Mutating a minibinder against a TNase-like domain-containing protein

The target is a TNase-like domain-containing protein from Alphaproteobacteria.

Target sequence: MVLRIIYISLLLTTYVSADIKIRKQNDLYCYDGDTCYVTYKGKNDKVRLLELDTPEISNPKCEQEYALGIDARNFVNNLISEGVSIKFKTEYNRDFFGRILSYIIVDGENVSKKMVSNGLGVIYDRSNKKDWCE

Starting binder: QNLSPEEKLARLSRYLDAALSDPDPDDFMSDPDDPAVQLFRQAVALYERIKRNGATAASIRELDSLVRRLFREQGVESDEEIDRVIAQ

Co-folded model of the target and the binder:
């Protein structure tokens, strides 16, 4: 039974006929540095950027975390607004909150890697929690 | 899927326990005006009441409804897709 359920679910996942494609830059907006609203093909979804954790904006532990979170949000949205090619690399897996887990590629560059290299995020894993206040 | 109330509760409990234990530092609940965040809070509140007071068939149906509405707010289109996310 478990194997049949997994098999059916994988078939439904792989039958999705179209990738996420935005029509214009304001169809994609990141409300913090690692989480974005996306509108495509009559759908509204949320994307959680893979391999990225950015400072918290809504419930920061300190003023520095808030300021860095605003910088991260501004940086990622600026990349989007100035980008010519925006692509999503995803298998349409969703996290426990229903967000699509995806990389975003802007002009051939991985946004998560660019955020980390600019000091606006860290590589996310479940055991690697940065304290932005220290 | 013709799950018994007990089977539904077991699945929903595993899902909610996993979601509440998720260490994602980007707080899903950071936007209090997001309808999905509001639905998640309602589901958690009902789940805590069920744990304290015991389940009924009605309370299990209500919990299942809240979780399915949460996922539909996030763009999850079908019961089959919702079931897959819950079972992950």
């Amino acid at each position: 039974m478990v194997l049949r359920i997994i098999y059916i679910s994988l078939l439904l996942t792989t039958y999705v006929s179209a990738d996420i494609k935005i029509r214009k830059q304001n169809d994609l907006y990141c409300y913090d540095g690692d989480t974005c609203y996306v509108t495509y093909k009559g759908k509204n979804d949320k994307v959680r950027l893979l391999e990225l954790d950015t400072p918290e904006i809504s419930n920061p532990k300190c003023e520095q975390e808030y300021a860095l979170g605003i910088d991260a949000r501004n940086f990622v949205n600026n990349l989007i607004s100035e980008g010519v090619s925006i692509k999503f690399k995803t298998e349409y897996n969703r996290d426990f909150f229903g967000r699509i887990l995806s990389y975003i590629i802007v002009d051939g560059e991985n946004v998560s890697k660019k955020m980390v290299s600019n000091g606006l995020g860290v590589i996310y894993d479940r055991s690697n929690k940065k304290d932005w206040c220290e | 899927q013709n799950l018994s109330p007990e089977e539904k509760l077991a699945r929903l409990s595993r899902y909610l326990d996993a979601a509440l234990s998720d260490p994602d530092p980007d707080d899903f609940m950071s936007d209090p005006d997001d309808p999905a965040v509001q639905l998640f809070r309602q589901a958690v509140a009902l789940y805590e009441r069920i744990k304290r007071n015991g389940a009924t068939a009605a309370s299990i149906r209500e919990l299942d409804s809240l979780v399915r509405r949460l996922f539909r707010e996030q763009g999850v289109e079908s019961d089959e897709e919702i079931d897959r996310v819950i079972a992950q």

Every structure and binding outcome here is predicted by computation, and none has been measured.

The first mutant is D27N+R84E, and its predicted binding is on a par with the starting design. Binder D27, in a loop, sits near the like charge of target E56. Neutral asparagine instead hydrogen bonds to target D34, T35, R48 and R99, while binder position 84 makes no steady contact either way. The new bonds bring no evident net benefit, and the starting design stays.

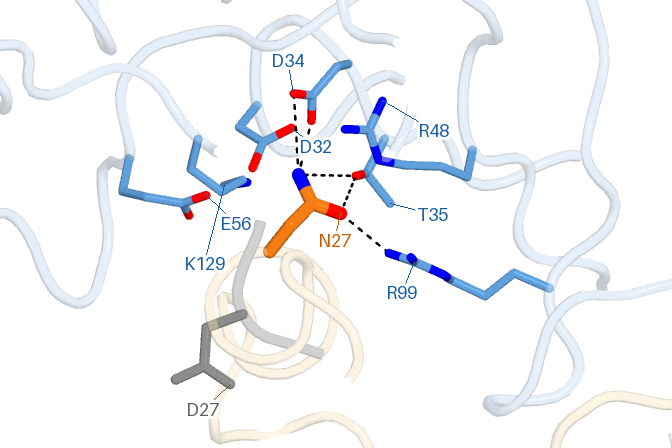
D27N near target D34, T35, R48, E56 and R99, with the old side chain gray, the new one orange and target residues blue. These views use one predicted model apiece and draw its polar contacts as dashes; a bond that most other predictions lack is treated as absent in the text.

When Y15R+V85I is introduced, predicted binding is greatly weakened, and the binder has no reliable placement. Y15, in the binder's first helix, normally lies against target F96 and hydrogen bonds to its backbone, while V85, in the fourth helix, rests on target R94. Losing the aromatic ring is a plausible cause, but the mutations can't be separated.

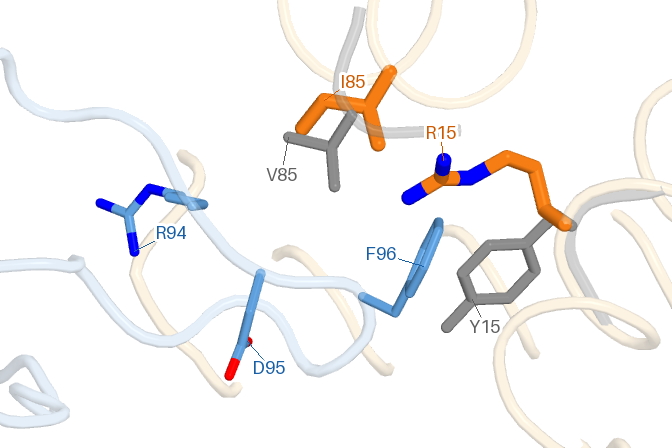
Y15R+V85I laid onto the earlier design's pose, with target R94, D95 and F96.

In the F71Y+E77F mutant, modelled recognition of the target is far poorer, again with an uncertain pose. Binder F71, in the third helix, sits against target G98, and binder E77 only grazes target K43. Glycine allows a close approach, so there may be no room for an added hydroxyl, though the new ring at 77 could also be responsible.

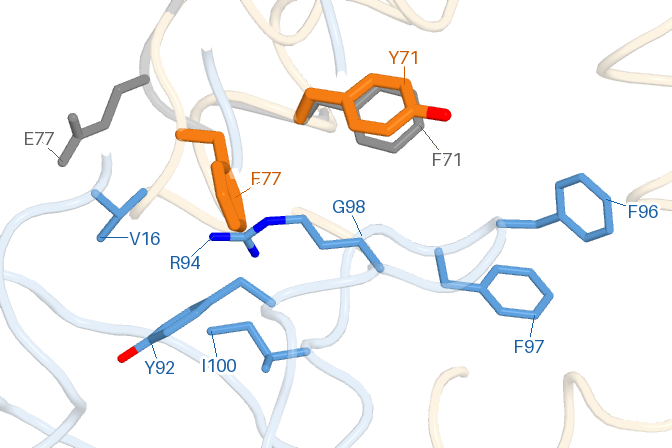
F71Y+E77F laid onto the earlier design's pose, with target R94, F96, F97 and G98.

The model suggests that E77Y+V85W hinders recognition, and it finds no convincing pose. Tryptophan is much larger than the valine resting on target R94 and could crowd it. Binder position 77 also trades an acid for a ring again, so either change may matter.

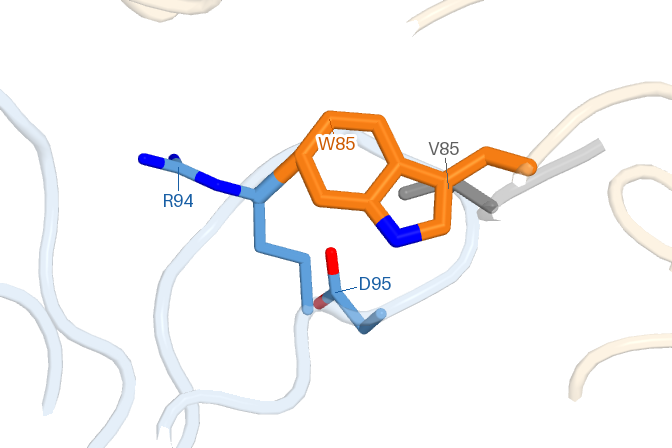
V85W beside target R94 and D95.

With L70F in place, predicted binding rises sharply. The leucine in the binder's third helix has no steady target contact, whereas phenylalanine packs against target F97, and binder A19 now meets F97 too. The larger ring probably completes a hydrophobic surface around this loop residue, outweighing a lost salt bridge from binder D34 to target K46. This becomes the best design so far.

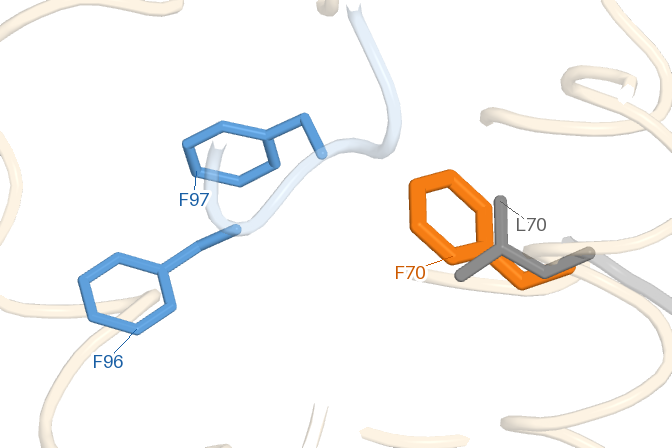
L70F beside target F96 and F97.

For S13T+F70M, the predicted affinity declines. Methionine only brushes target F97, and binder A19 loses its contact there as well. Binder position 13, in the first helix, has no steady contact as serine or threonine. The likelier explanation is that a flexible chain covers F97 less well than a flat ring, so F70 stays.

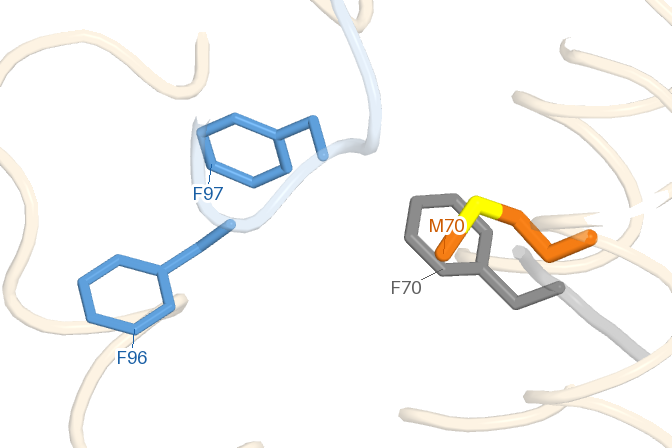
F70M beside target F96 and F97.

Next is S13T+D27E, where the predicted result is a gain over the best design so far. In the L70F design, binder D27 already hydrogen bonds to the backbone of the target's I57 to N59 loop. Glutamate keeps the bonds to I57 and S58, gives up the one to N59, and adds another to S58, despite the nearby acids D32 and E56 of the target.

Binder D26 also gains a hydrogen bond to target Y31 and a salt bridge to K46, and the backbone of binder D24 bonds to target R99. The longer side chain may let the whole loop settle better, although a contribution from T13 can't be excluded. Both mutations are carried forward.

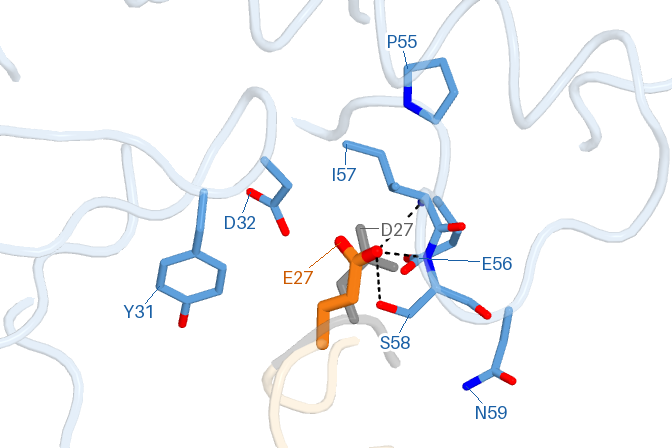
D27E with target Y31, D32, E56, I57, S58 and N59.

When F28I+Q88A is introduced, predicted binding improves. Binder F28 only skims target Y31 and K46, and isoleucine is just as peripheral, adding a faint touch on Y37. Alanine at 88 gives up glutamine's hydrogen bond to the target R94 backbone and its packing on F96, while binder V76 gains contact with target G98. These contacts don't readily explain the gain. The pair joins the best design so far.

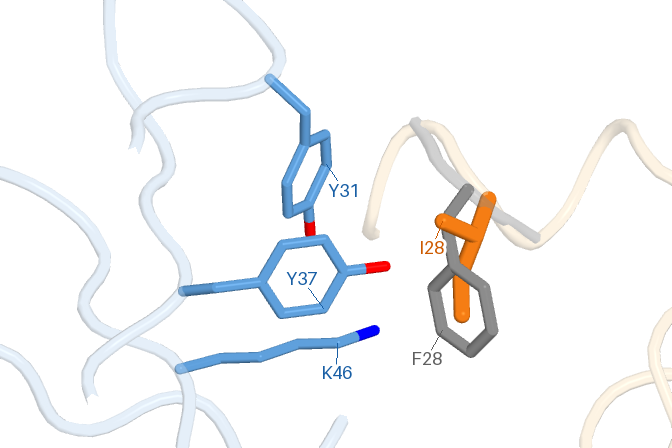
F28I near target Y31, Y37 and K46.

In the Y15A+S30N mutant, predicted recognition is much poorer. Binder A15 still touches target F96 but can't make tyrosine's hydrogen bond to its backbone. Binder N30 gains a bond to target S58, yet the salt bridge from binder D24 to target R99 disappears. Together with the earlier arginine mutant, this points to a need for tyrosine at 15, though neither tests it alone.

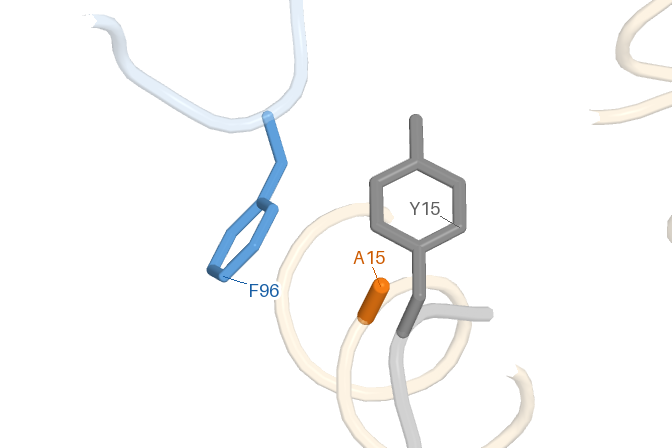
Y15A beside target F96.

Modelling suggests that E27W+I28V strongly hinders recognition. Tryptophan leaves the target's I57 and S58 to lie against K46, F97 and R99, and binder V28 moves onto F97 as well. Binder D26 loses its links to target Y31 and K46. The added hydrophobic contact seems a poor trade for the polar bonds that hold this loop.

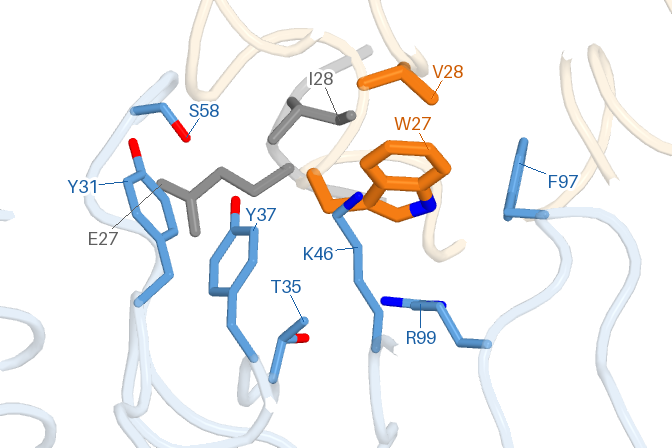
E27W+I28V with target Y31, K46, S58, F97 and R99.

With D22W in place, predicted binding falls steeply. Binder D22, just after the first helix, packs against target F96 and F97 and forms a salt bridge with R126. Tryptophan touches the same residues but has no charge to offer R126, and binder D24 loses its salt bridge to target R48 and its backbone bond to R99. A small acid appears to suit this spot, even with aromatic neighbours.

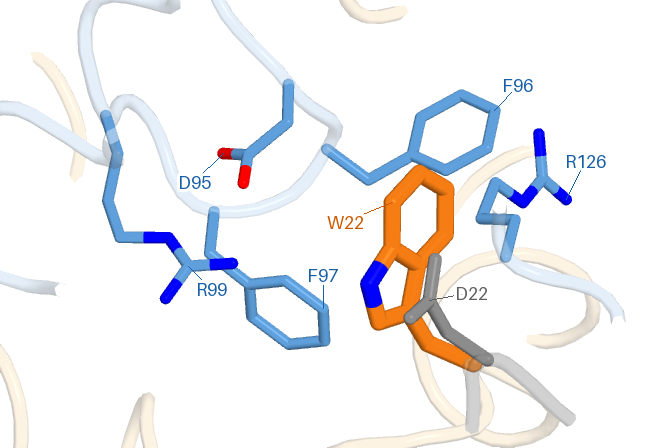
D22W with target F96, F97, R99 and R126.

For Q74D+V85D, the predicted affinity declines badly, and no dependable pose emerges. Binder Q74, in the third helix, hydrogen bonds to the backbone of target F97, and aspartate is shorter and lacks glutamine's donor group. At binder position 85, an acid might look attractive beside target R94, but it replaces valine's nonpolar packing. Either change could account for the result.

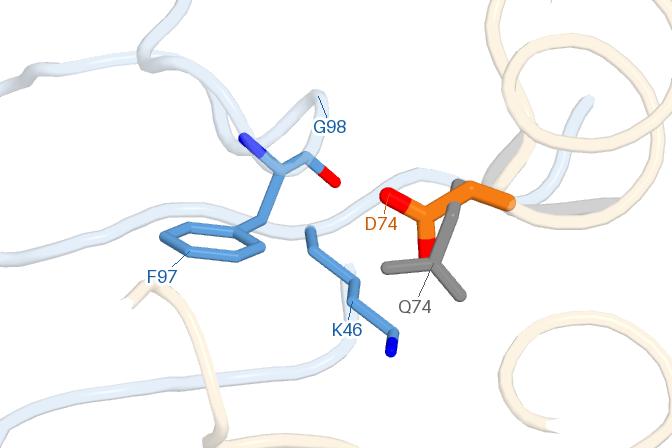
Q74D laid onto the earlier design's pose, with target K46, F97 and G98.

Testing P23M+D26T gives a large predicted loss relative to the best design so far. The pose shifts, with methionine lying on target F96 and F97 and threonine only just reaching E56 and N59. The bonds from binder D26 to target Y31 and K46 are gone, as is the salt bridge from binder D22 to target R126. Removing both a rigid proline and an anchoring acid plausibly lets the loop rearrange.

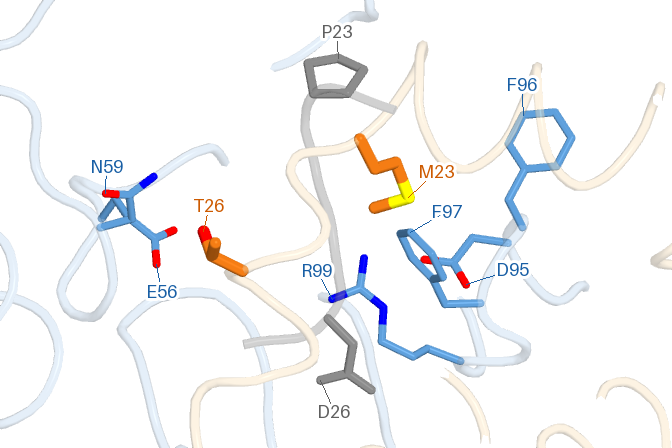
P23M+D26T with the old binder laid onto the new pose, showing target E56, N59, F96 and F97.

When F71G is introduced, predicted binding is severely weakened, and the binder's position becomes uncertain. In the best design so far, F71 packs against target F96 and G98. Glycine removes that surface and may also destabilise the third helix. As a lone mutation, it gives direct evidence that this side chain matters.

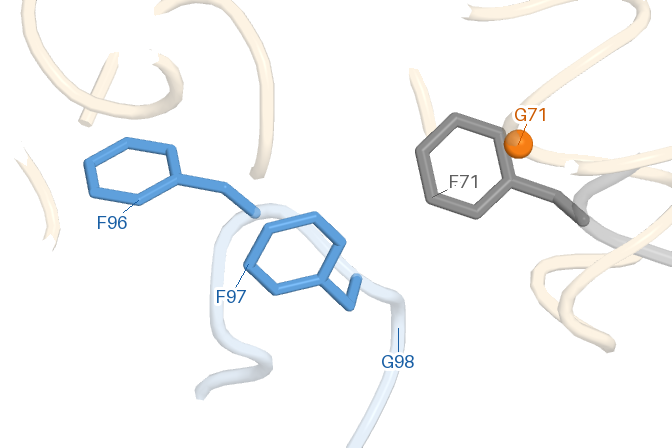
F71G with target F96, F97 and G98.

In the A18Y+A19L mutant, modelled recognition is far poorer. These alanines in the binder's first helix face the target's aromatic loop, A18 against F96 and A19 just touching F96 and F97. Both larger residues make contact, but the pose shifts and binder D22 loses target F97 and R126. The extra bulk probably keeps the helix from sitting as it did.

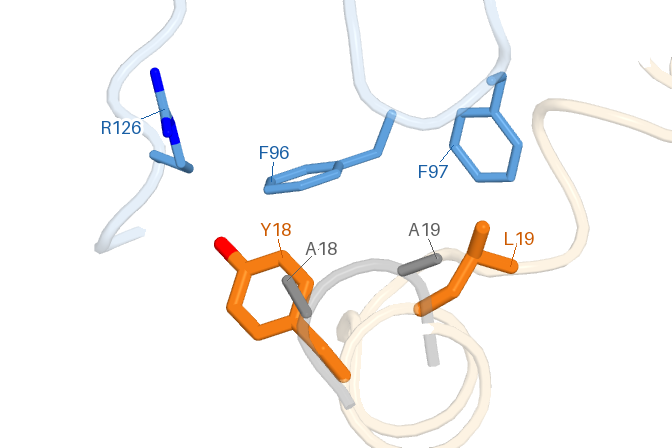
A18Y+A19L with target F96, F97 and R126.

The model suggests that P25S+V76D greatly hinders recognition. Serine keeps the proline's contact with target F97, but aspartate abandons valine's packing on target R94 and G98 and hydrogen bonds to the N44 backbone instead. Binder D24 also loses target Y124 and its backbone bond to R99. Lost nonpolar packing, a looser loop, or both could be responsible.

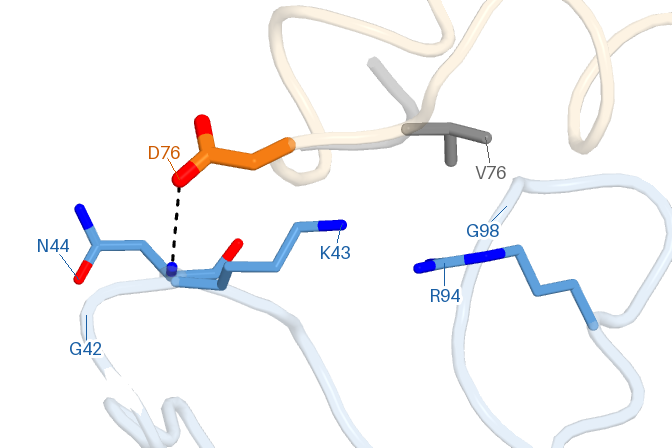
V76D with target K43, N44, R94 and G98.

With D22L+P25Q in place, predicted binding falls a long way. Leucine still meets target F96 and F97, and glutamine still meets F97, but the salt bridge to target R126 is lost, along with binder D24's backbone bond to R99. This echoes D22W and supports keeping the acid, with the caveat that the proline changes too.

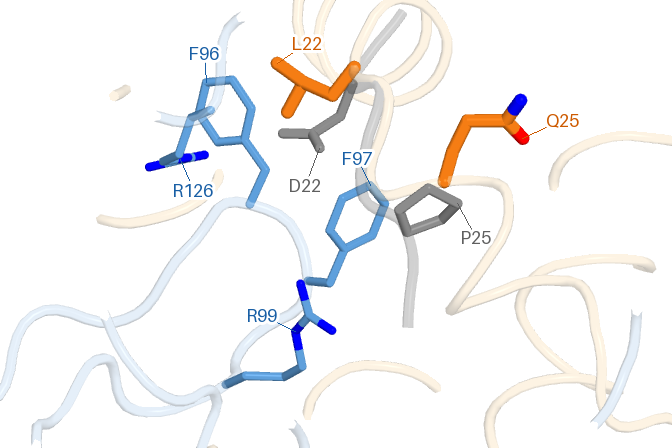
D22L+P25Q with target F96, F97, R99 and R126.

For E27L, the predicted affinity drops sharply. Leucine's side chain can't hydrogen bond to target I57 and S58, and it ends up on F97 in a shifted pose, while binder D24 loses contact with target Y124. Aspartate, asparagine and glutamate have all been workable at 27, whereas the leucine and tryptophan mutants fare badly. The position appears to need a compact polar end group, even though target acids lie close by.

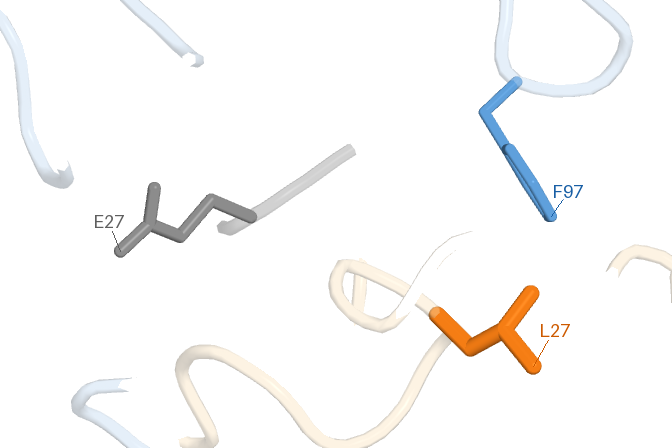
E27L with the old binder laid onto the new pose, showing target F97.

The predicted result for D24E+G75A is a large loss. Glutamate retains the salt bridges to target R48, R99 and K129 and the packing on Y124, but the backbone bond to R99 goes. Binder A75 only brushes target K43, N44, D45 and R94, and neighbouring V76 loses target G98. Such modest contact changes don't fully explain the drop. The longer acid may fit poorly, or the turn after the third helix may need glycine's flexibility.

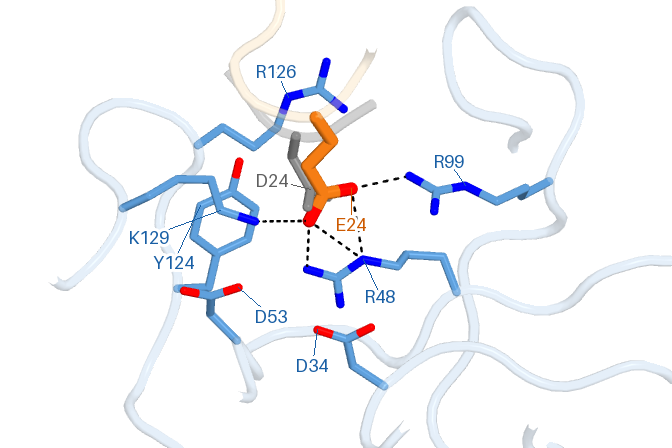
D24E with target R48, R99, Y124 and K129.

The best design overall is the one reached with F28I+Q88A, which carries S13T+D27E+F28I+L70F+Q88A relative to the start. It is predicted to bind far better than the starting design, with a confidently modelled interface.

Final binder: QNLSPEEKLARLTRYLDAALSDPDPDEIMSDPDDPAVQLFRQAVALYERIKRNGATAASIRELDSLVRRFFREQGVESDEEIDRVIAA

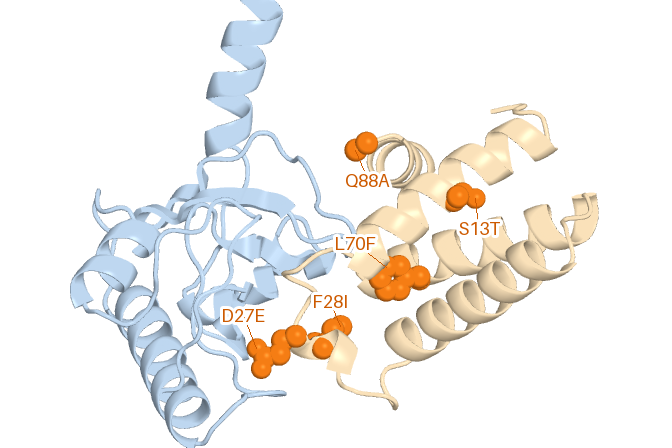
The whole final complex, with the target pale blue, the binder pale orange and the side chains that differ from the start as orange spheres.

The predictions favor a binder that closely surrounds the target's R94 to G98 loop. That means phenylalanine at binder 70 against target F97 and at binder 71 against F96 and G98, each supported by a single mutation. On less direct evidence, they favor binder Y15 and Q74 bonding to that loop's backbone, small residues at 18 and 19, and valines at 76 and 85 against target R94, which also pairs with binder E81.

They also favor an acidic binder loop, with D22 for target R126, D24 for R48, R99 and K129, D26 for Y31 and K46, and E27 bonding to I57 and S58. The binder's prolines at 23 and 25 and glycine at 75 are safest left alone, although none is tested singly. The main things to avoid are hydrophobic replacements at 22 and 27, added bulk facing F96, and loss of the rings at 70 and 71. Several mutants gain contact with F97 yet are predicted to bind much worse, so extra packing there seems useful only when the loop's polar bonds survive.